# Tuning a helical minibinder against citrate lyase acyl carrier protein

A methionine on a β-strand, with a phenylalanine and a loop leucine nearby, marks this site on the citrate lyase acyl carrier protein from Enterobacterales. The design set against it was a 65-residue minibinder that met the site with two helices. All structures and binding effects described here were computed, and none has been checked by experiment.

Target sequence: MTIKKGHAGTLESNDIMIFVEEKSSGFGIQIELSSIVEAQFGNAIRRTLAEEAVKAGFPDIYIKAVDKGALDCTIRARMETAIERAVSAALEER

Starting binder: MKLSLDEKIERLEKAISTLFEIYFEVIASGGSPTAKIIASILEAEIIYATKVLRELEEEREREEQ

In the starting model, the binder's first helix laid Phe20 and Phe24 across the target's strands, with Ile16 against target His7 and Tyr23 against target Leu11 and Val66. From the second helix, binder Glu43, Ile46 and Ile47 gathered around target Leu11. Each variant was built on, and compared with, the best design up to that point, called the reference. All substitutions are in the binder.

## 1. I46E

With I46E, the model rated the binder far less likely to bind. Ile46, on the second helix, had packed against target Leu11 and Met17, whereas the glutamate variant had no reliable docking position. A carboxylate pressed against those nonpolar side chains would probably shed water without finding a partner. The starting design remained the reference.

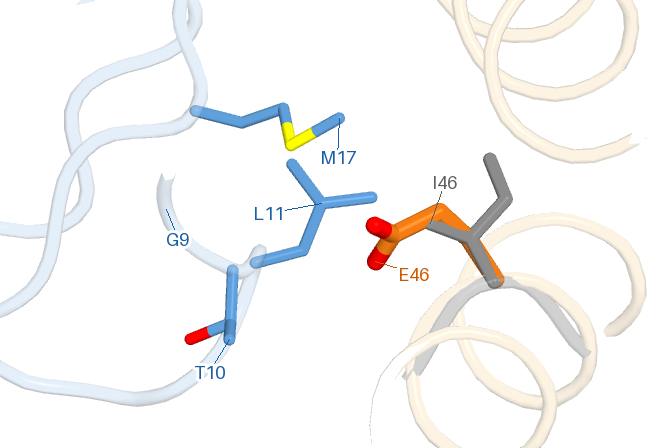
I46E beside target Leu11 and Met17, with the old side chain in gray, the new one in orange and target residues in blue. These views use one predicted model apiece and draw its polar contacts as dashes; some don't hold up in repeat predictions, and the text doesn't count them.

## 2. F20L/I46M

The pair F20L/I46M was predicted to be harmful and was dropped. Binder Phe20 had rested on target Met17, Phe19, Lys64 and Val66, and Ile46 on Leu11 and Met17. The variant could not be placed with confidence. Both replacements are hydrophobic, which suggests that shape matters here too, although the blame cannot be divided between them.

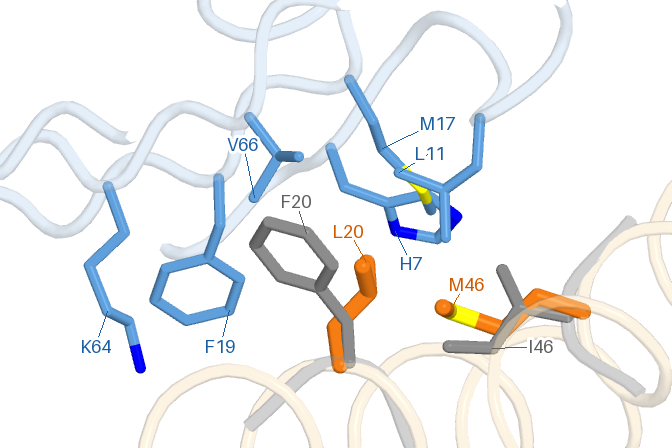
F20L/I46M laid onto the earlier design's pose, near target Leu11, Met17, Phe19, Lys64 and Val66.

## 3. E43R

E43R was predicted to bind better and became the reference. Glu43, on the second helix, had packed on target Leu11 and formed a salt bridge with Lys68. Arginine kept the packing and added a hydrogen bond to the Leu11 backbone, though it put a positive charge near Lys68.

The first helix adjusted too. Binder Tyr23 gained a hydrogen bond to target Lys68, Phe24 reached Leu33 and Ile27 reached Val66, while Ile16 loosened from His7. These gains apparently outweighed the lost salt bridge.

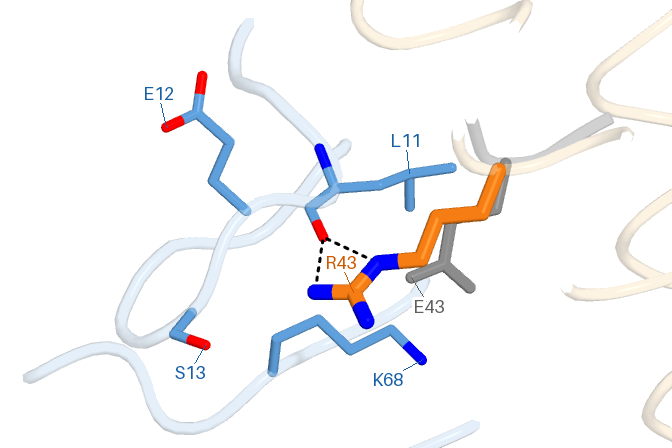
E43R with target Leu11, Glu12, Ser13 and Lys68.

## 4. I46L/K51L

Combining I46L with K51L was computed to be strongly unfavorable, so neither was kept. Leu46 still touched target Leu11 but lacked isoleucine's contact with Met17. Further along the second helix, Lys51 had formed a salt bridge with target Glu12, and Leu51 made no lasting contact. Binder Arg54 also moved away from target Arg85. The lost packing, the lost charge pair or both could account for the decline.

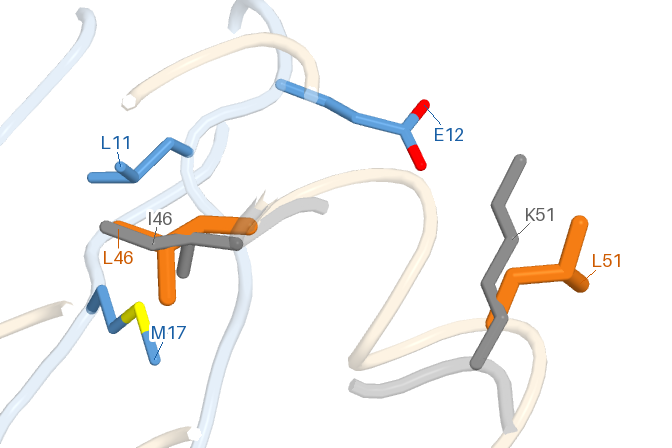
I46L/K51L with target Leu11, Glu12 and Met17.

## 5. F20Y

F20Y was predicted to bind much worse and was discarded. In the reference, binder Phe20 sat among target Met17, Phe19, Lys64, Ala65 and Val66; with tyrosine, the model found no convincing arrangement. The only addition is a hydroxyl, so this spot may lack either the room or a hydrogen-bonding partner for it.

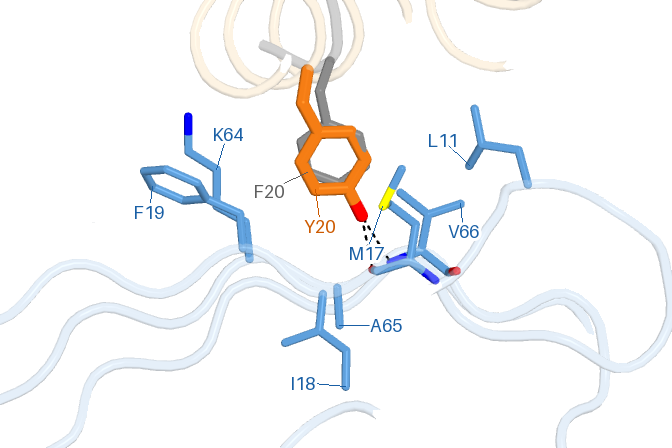
F20Y with target Met17, Phe19, Lys64, Ala65 and Val66.

## 6. D6E/I16L

By the model, D6E/I16L was more likely to bind, and both substitutions were carried forward. On the first helix, Ile16 had only grazed target His7, Met17 and Phe19, whereas Leu16 packed against Met17 and Phe19. Neither aspartate nor glutamate at binder position 6 held a consistent contact, and binder Arg54 lost its proximity to target Arg85. Leucine, which branches farther from the backbone, plausibly fit the surface better, but it was not tested alone.

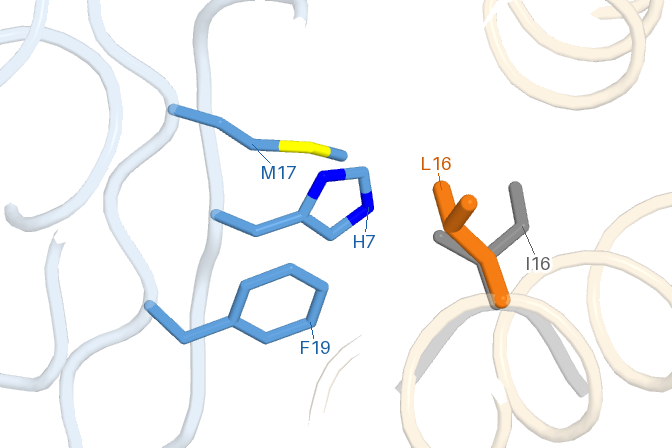
The I16L substitution with target His7, Met17 and Phe19.

## 7. K2S/F24L

The model predicted worse binding for K2S/F24L, leaving the reference unchanged. Binder position 2, in a loop, had no stable target contact before or after. Phe24 had spanned target Glu32, Leu33, Ser34, Lys64 and Val66, but Leu24 reached only Lys64 and Val66. The smaller footprint is the likelier cause, though an effect of K2S cannot be excluded.

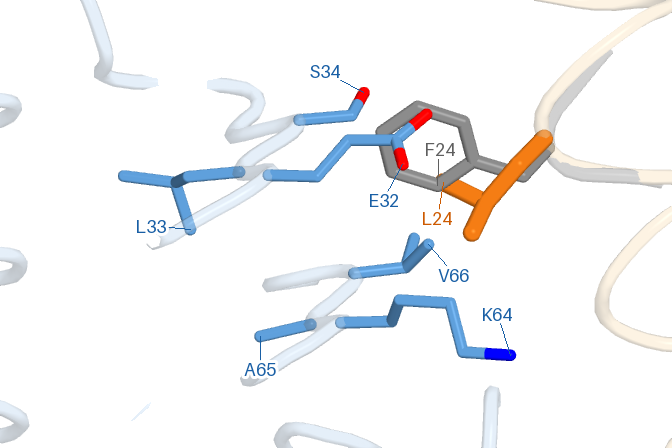
The F24L substitution with target Glu32, Leu33, Ser34, Lys64 and Val66.

## 8. E13D

E13D was computed to be favorable and joined the reference. Glu13, on the first helix, had merely brushed target His7, while the shorter aspartate formed a hydrogen bond with it. Binder Arg54, on the second helix, also gained hydrogen bonds to His7, including its backbone, and came close to target Arg85 again. Shortening the acid seems to have let both helices engage the histidine.

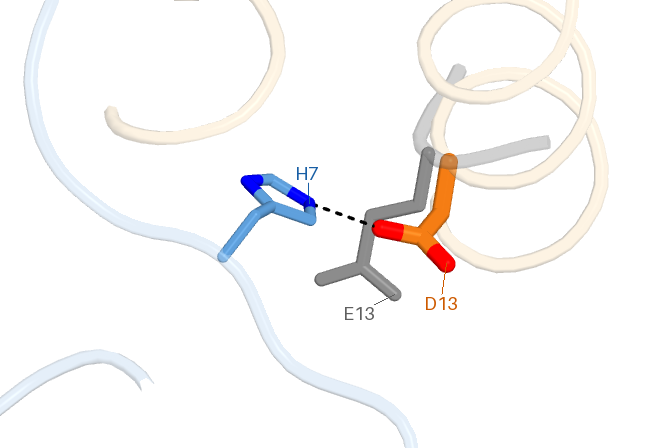
E13D next to target His7.

## 9. R54I

R54I was predicted to be very harmful and was not retained. Binder Arg54 had hydrogen-bonded to target His7 and packed against Arg85, while Ile54 held no contact with the target. Isoleucine is short and its side chain cannot donate hydrogen bonds. Arginine's interactions appear to have been worth more than any repulsion from Arg85.

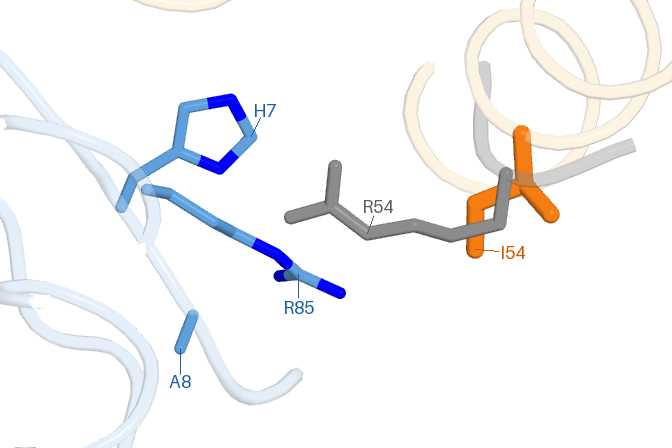
R54I with target His7, Ala8 and Arg85.

## 10. I27N

The I27N variant was less likely to bind, by the model, and the reference stood. Ile27, on the first helix, had packed against target Ser34 and Val66. Asparagine made a hydrogen bond to Ser34 but gave up that packing. A hydrogen bond at the rim, where water competes, probably could not repay the lost nonpolar contact.

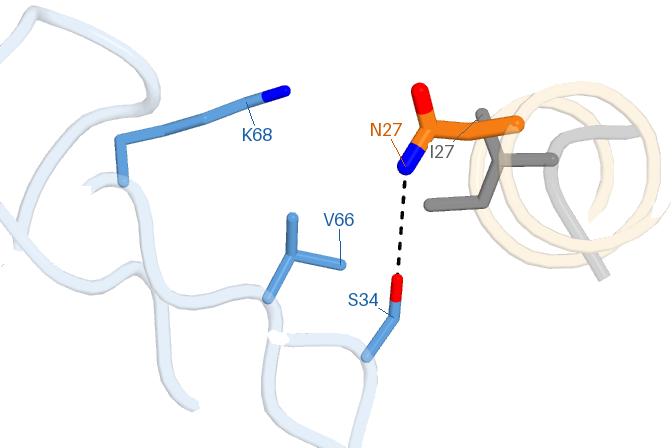
I27N with target Ser34, Val66 and Lys68.

## 11. F24D

Much worse binding was predicted for F24D, which was set aside. The ring of binder Phe24 had covered the target's strands from Glu32, Leu33 and Ser34 across to Lys64 and Val66, and the aspartate variant had no dependable pose. Aspartate offers little packing surface, and its charge might be repelled by target Glu32 despite the nearby Lys64.

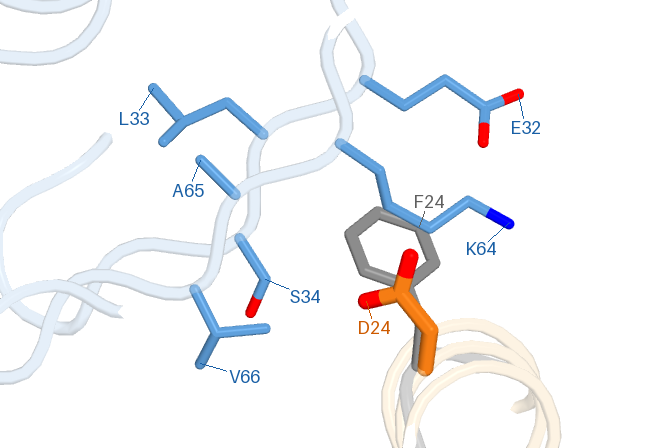
F24D laid onto the earlier design's pose, near target Glu32, Leu33, Ser34, Lys64 and Val66.

## 12. I27T

I27T was computed to be highly unfavorable, so isoleucine stayed. Binder Ile27 had leaned on target Ser34 and Val66, but the threonine variant could not be docked with any certainty. Threonine keeps the β-branch while being smaller and more polar. Together with I27N, this suggests a need for nonpolar bulk, although the contacts do not explain why threonine fared worse than asparagine.

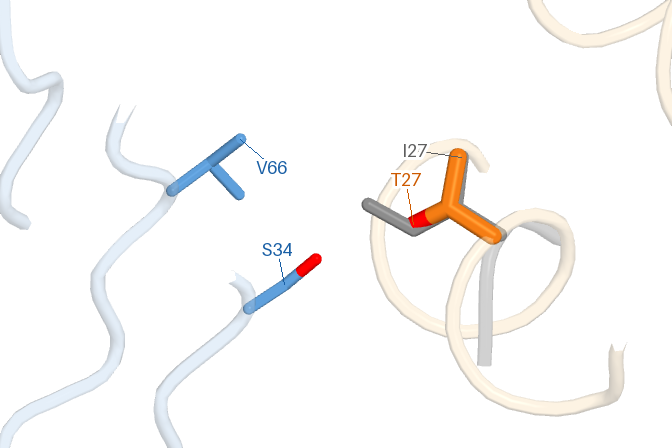
I27T with target Ser34 and Val66.

## 13. F20I/F24L

The model judged F20I/F24L far less likely to bind, and the pair was rejected. Between them, the binder's phenylalanines had covered the sheet from target Met17 and Phe19, over Lys64 and Val66, to Glu32 and Ser34. Without them, no trustworthy complex emerged. The smaller aliphatic side chains probably could not replace the flat rings, though their separate costs are unknown.

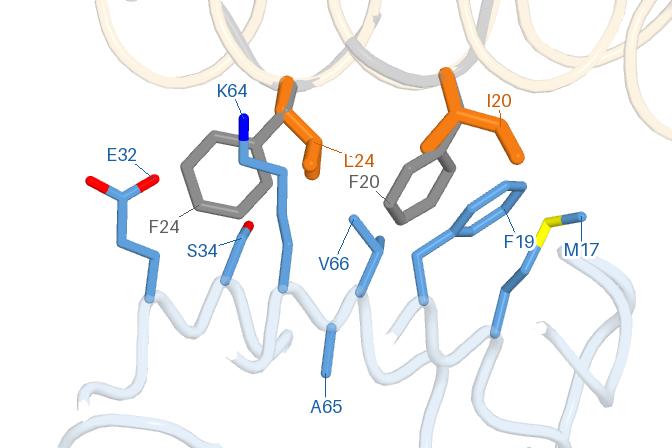
F20I/F24L laid onto the earlier design's pose, near target Met17, Phe19, Glu32, Ser34, Lys64 and Val66.

## 14. L53R/R54I

L53R/R54I was predicted to bind far worse and went no further. Binder Leu53 had lightly touched target His7; Arg53 instead sat near the like-charged Arg85. Ile54 again lacked all of Arg54's contacts. Binder Leu16 also shifted from target Met17 and Phe19 to His7, and Phe24 lost Ser34. R54I alone had already caused a large predicted loss, and an arginine one position earlier did not rescue it.

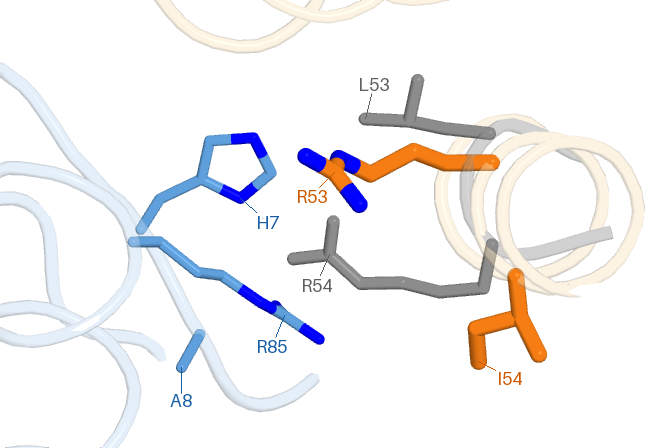
L53R/R54I with target His7, Ala8 and Arg85.

## 15. I47F

For I47F, the computed effect was strongly unfavorable, and the reference was kept. Ile47, on the second helix, had packed against Leu11 and Glu12 in the target's loop. With phenylalanine, the binder's placement became uncertain. A rigid ring may be too bulky for this approach to the loop.

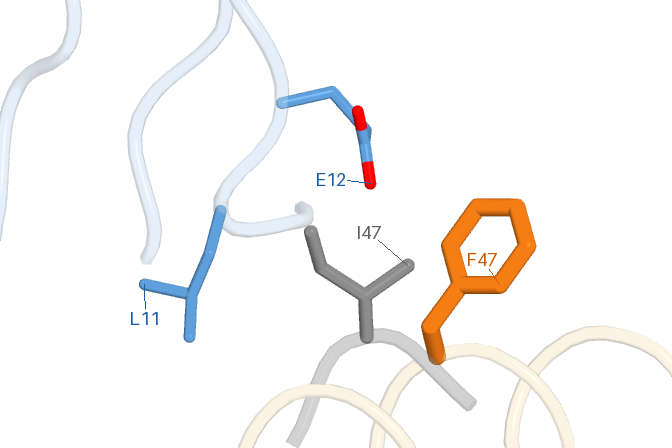
I47F with target Leu11 and Glu12.

## 16. I46E

Made on the current reference, I46E was predicted to be very harmful and was again discarded. Binder Ile46 had still been packing on target Leu11 and Met17, and glutamate once more left the model without a credible pose. The interactions gained since the start seemingly could not offset a charge on this nonpolar patch.

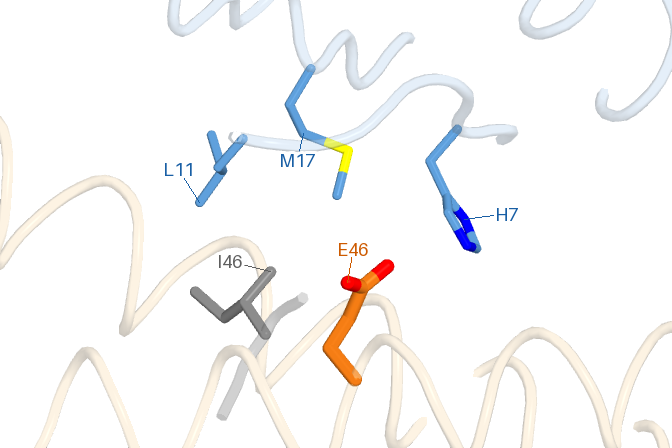
I46E with target His7, Leu11 and Met17.

## 17. I47M/K51G

I47M/K51G came out much less likely to bind, by the model, and was not adopted. Binder Ile47 had packed on target Leu11 and Glu12, while Lys51 by now made only a glancing contact with Glu12. The variant had no well-defined binding position. Methionine may fit the loop poorly, and glycine may destabilize the second helix, but the two effects cannot be separated.

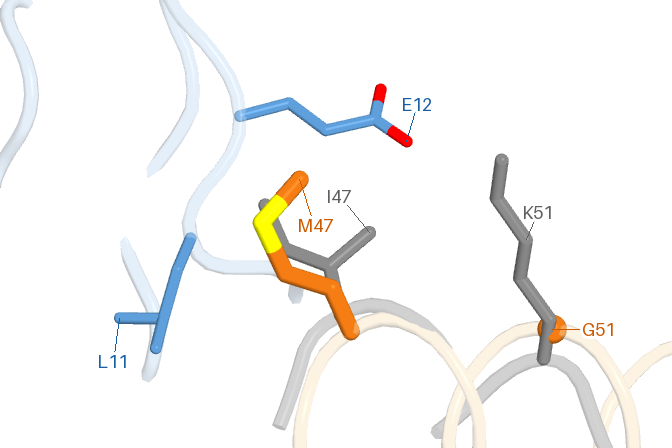
I47M/K51G with target Leu11 and Glu12.

## What this target wants from a binder

The best design was variant 8, carrying D6E/E13D/I16L/E43R. It was predicted to bind far better than the start, with a confidently modeled interface.

Final binder: MKLSLEEKIERLDKALSTLFEIYFEVIASGGSPTAKIIASILRAEIIYATKVLRELEEEREREEQ

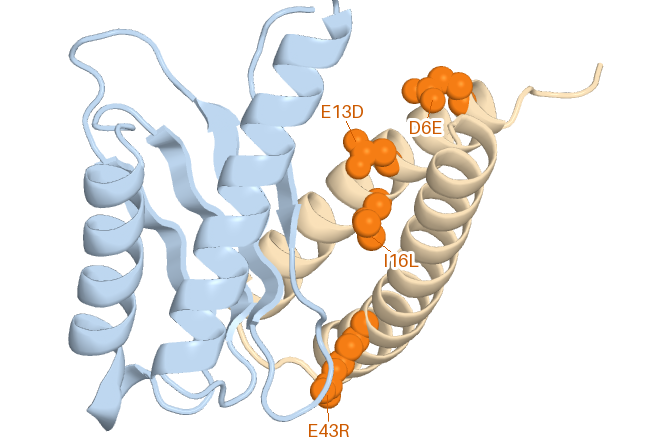
The whole final complex, with the target in pale blue, the binder in pale orange and the side chains that differ from the start as orange spheres.

The predictions favor a closely fitted hydrophobic core. On the binder's first helix, that means phenylalanines at 20 and 24 over the target's strands and isoleucine at 27 against Ser34 and Val66. Leucine at 16 appears to suit target Met17 and Phe19, though it arrived together with Glu6, which ended up near the like-charged target Glu92. On the second helix, isoleucines are favored at 46, against target Leu11 and Met17, and at 47, against Leu11 and Glu12.

Around that core, the predictions favor polar side chains of the right reach. Binder Asp13 and Arg54 hydrogen-bonded to target His7, and Arg43 to the backbone of target Leu11. Binder Tyr23, which was never varied, packed on target Leu11 and Val66 and hydrogen-bonded to Lys68. Both arginines were preferred despite positive neighbors, so charge matching alone would have been a poor guide.

The models argue against acids at binder positions 24 and 46, a ring hydroxyl at 20, small polar residues at 27, an aromatic ring at 47 and the loss of arginine at 54. Even hydrophobic swaps at 20, 24, 46 and 47 deserve caution, since every variant containing one was predicted to bind worse, though most carried a second substitution.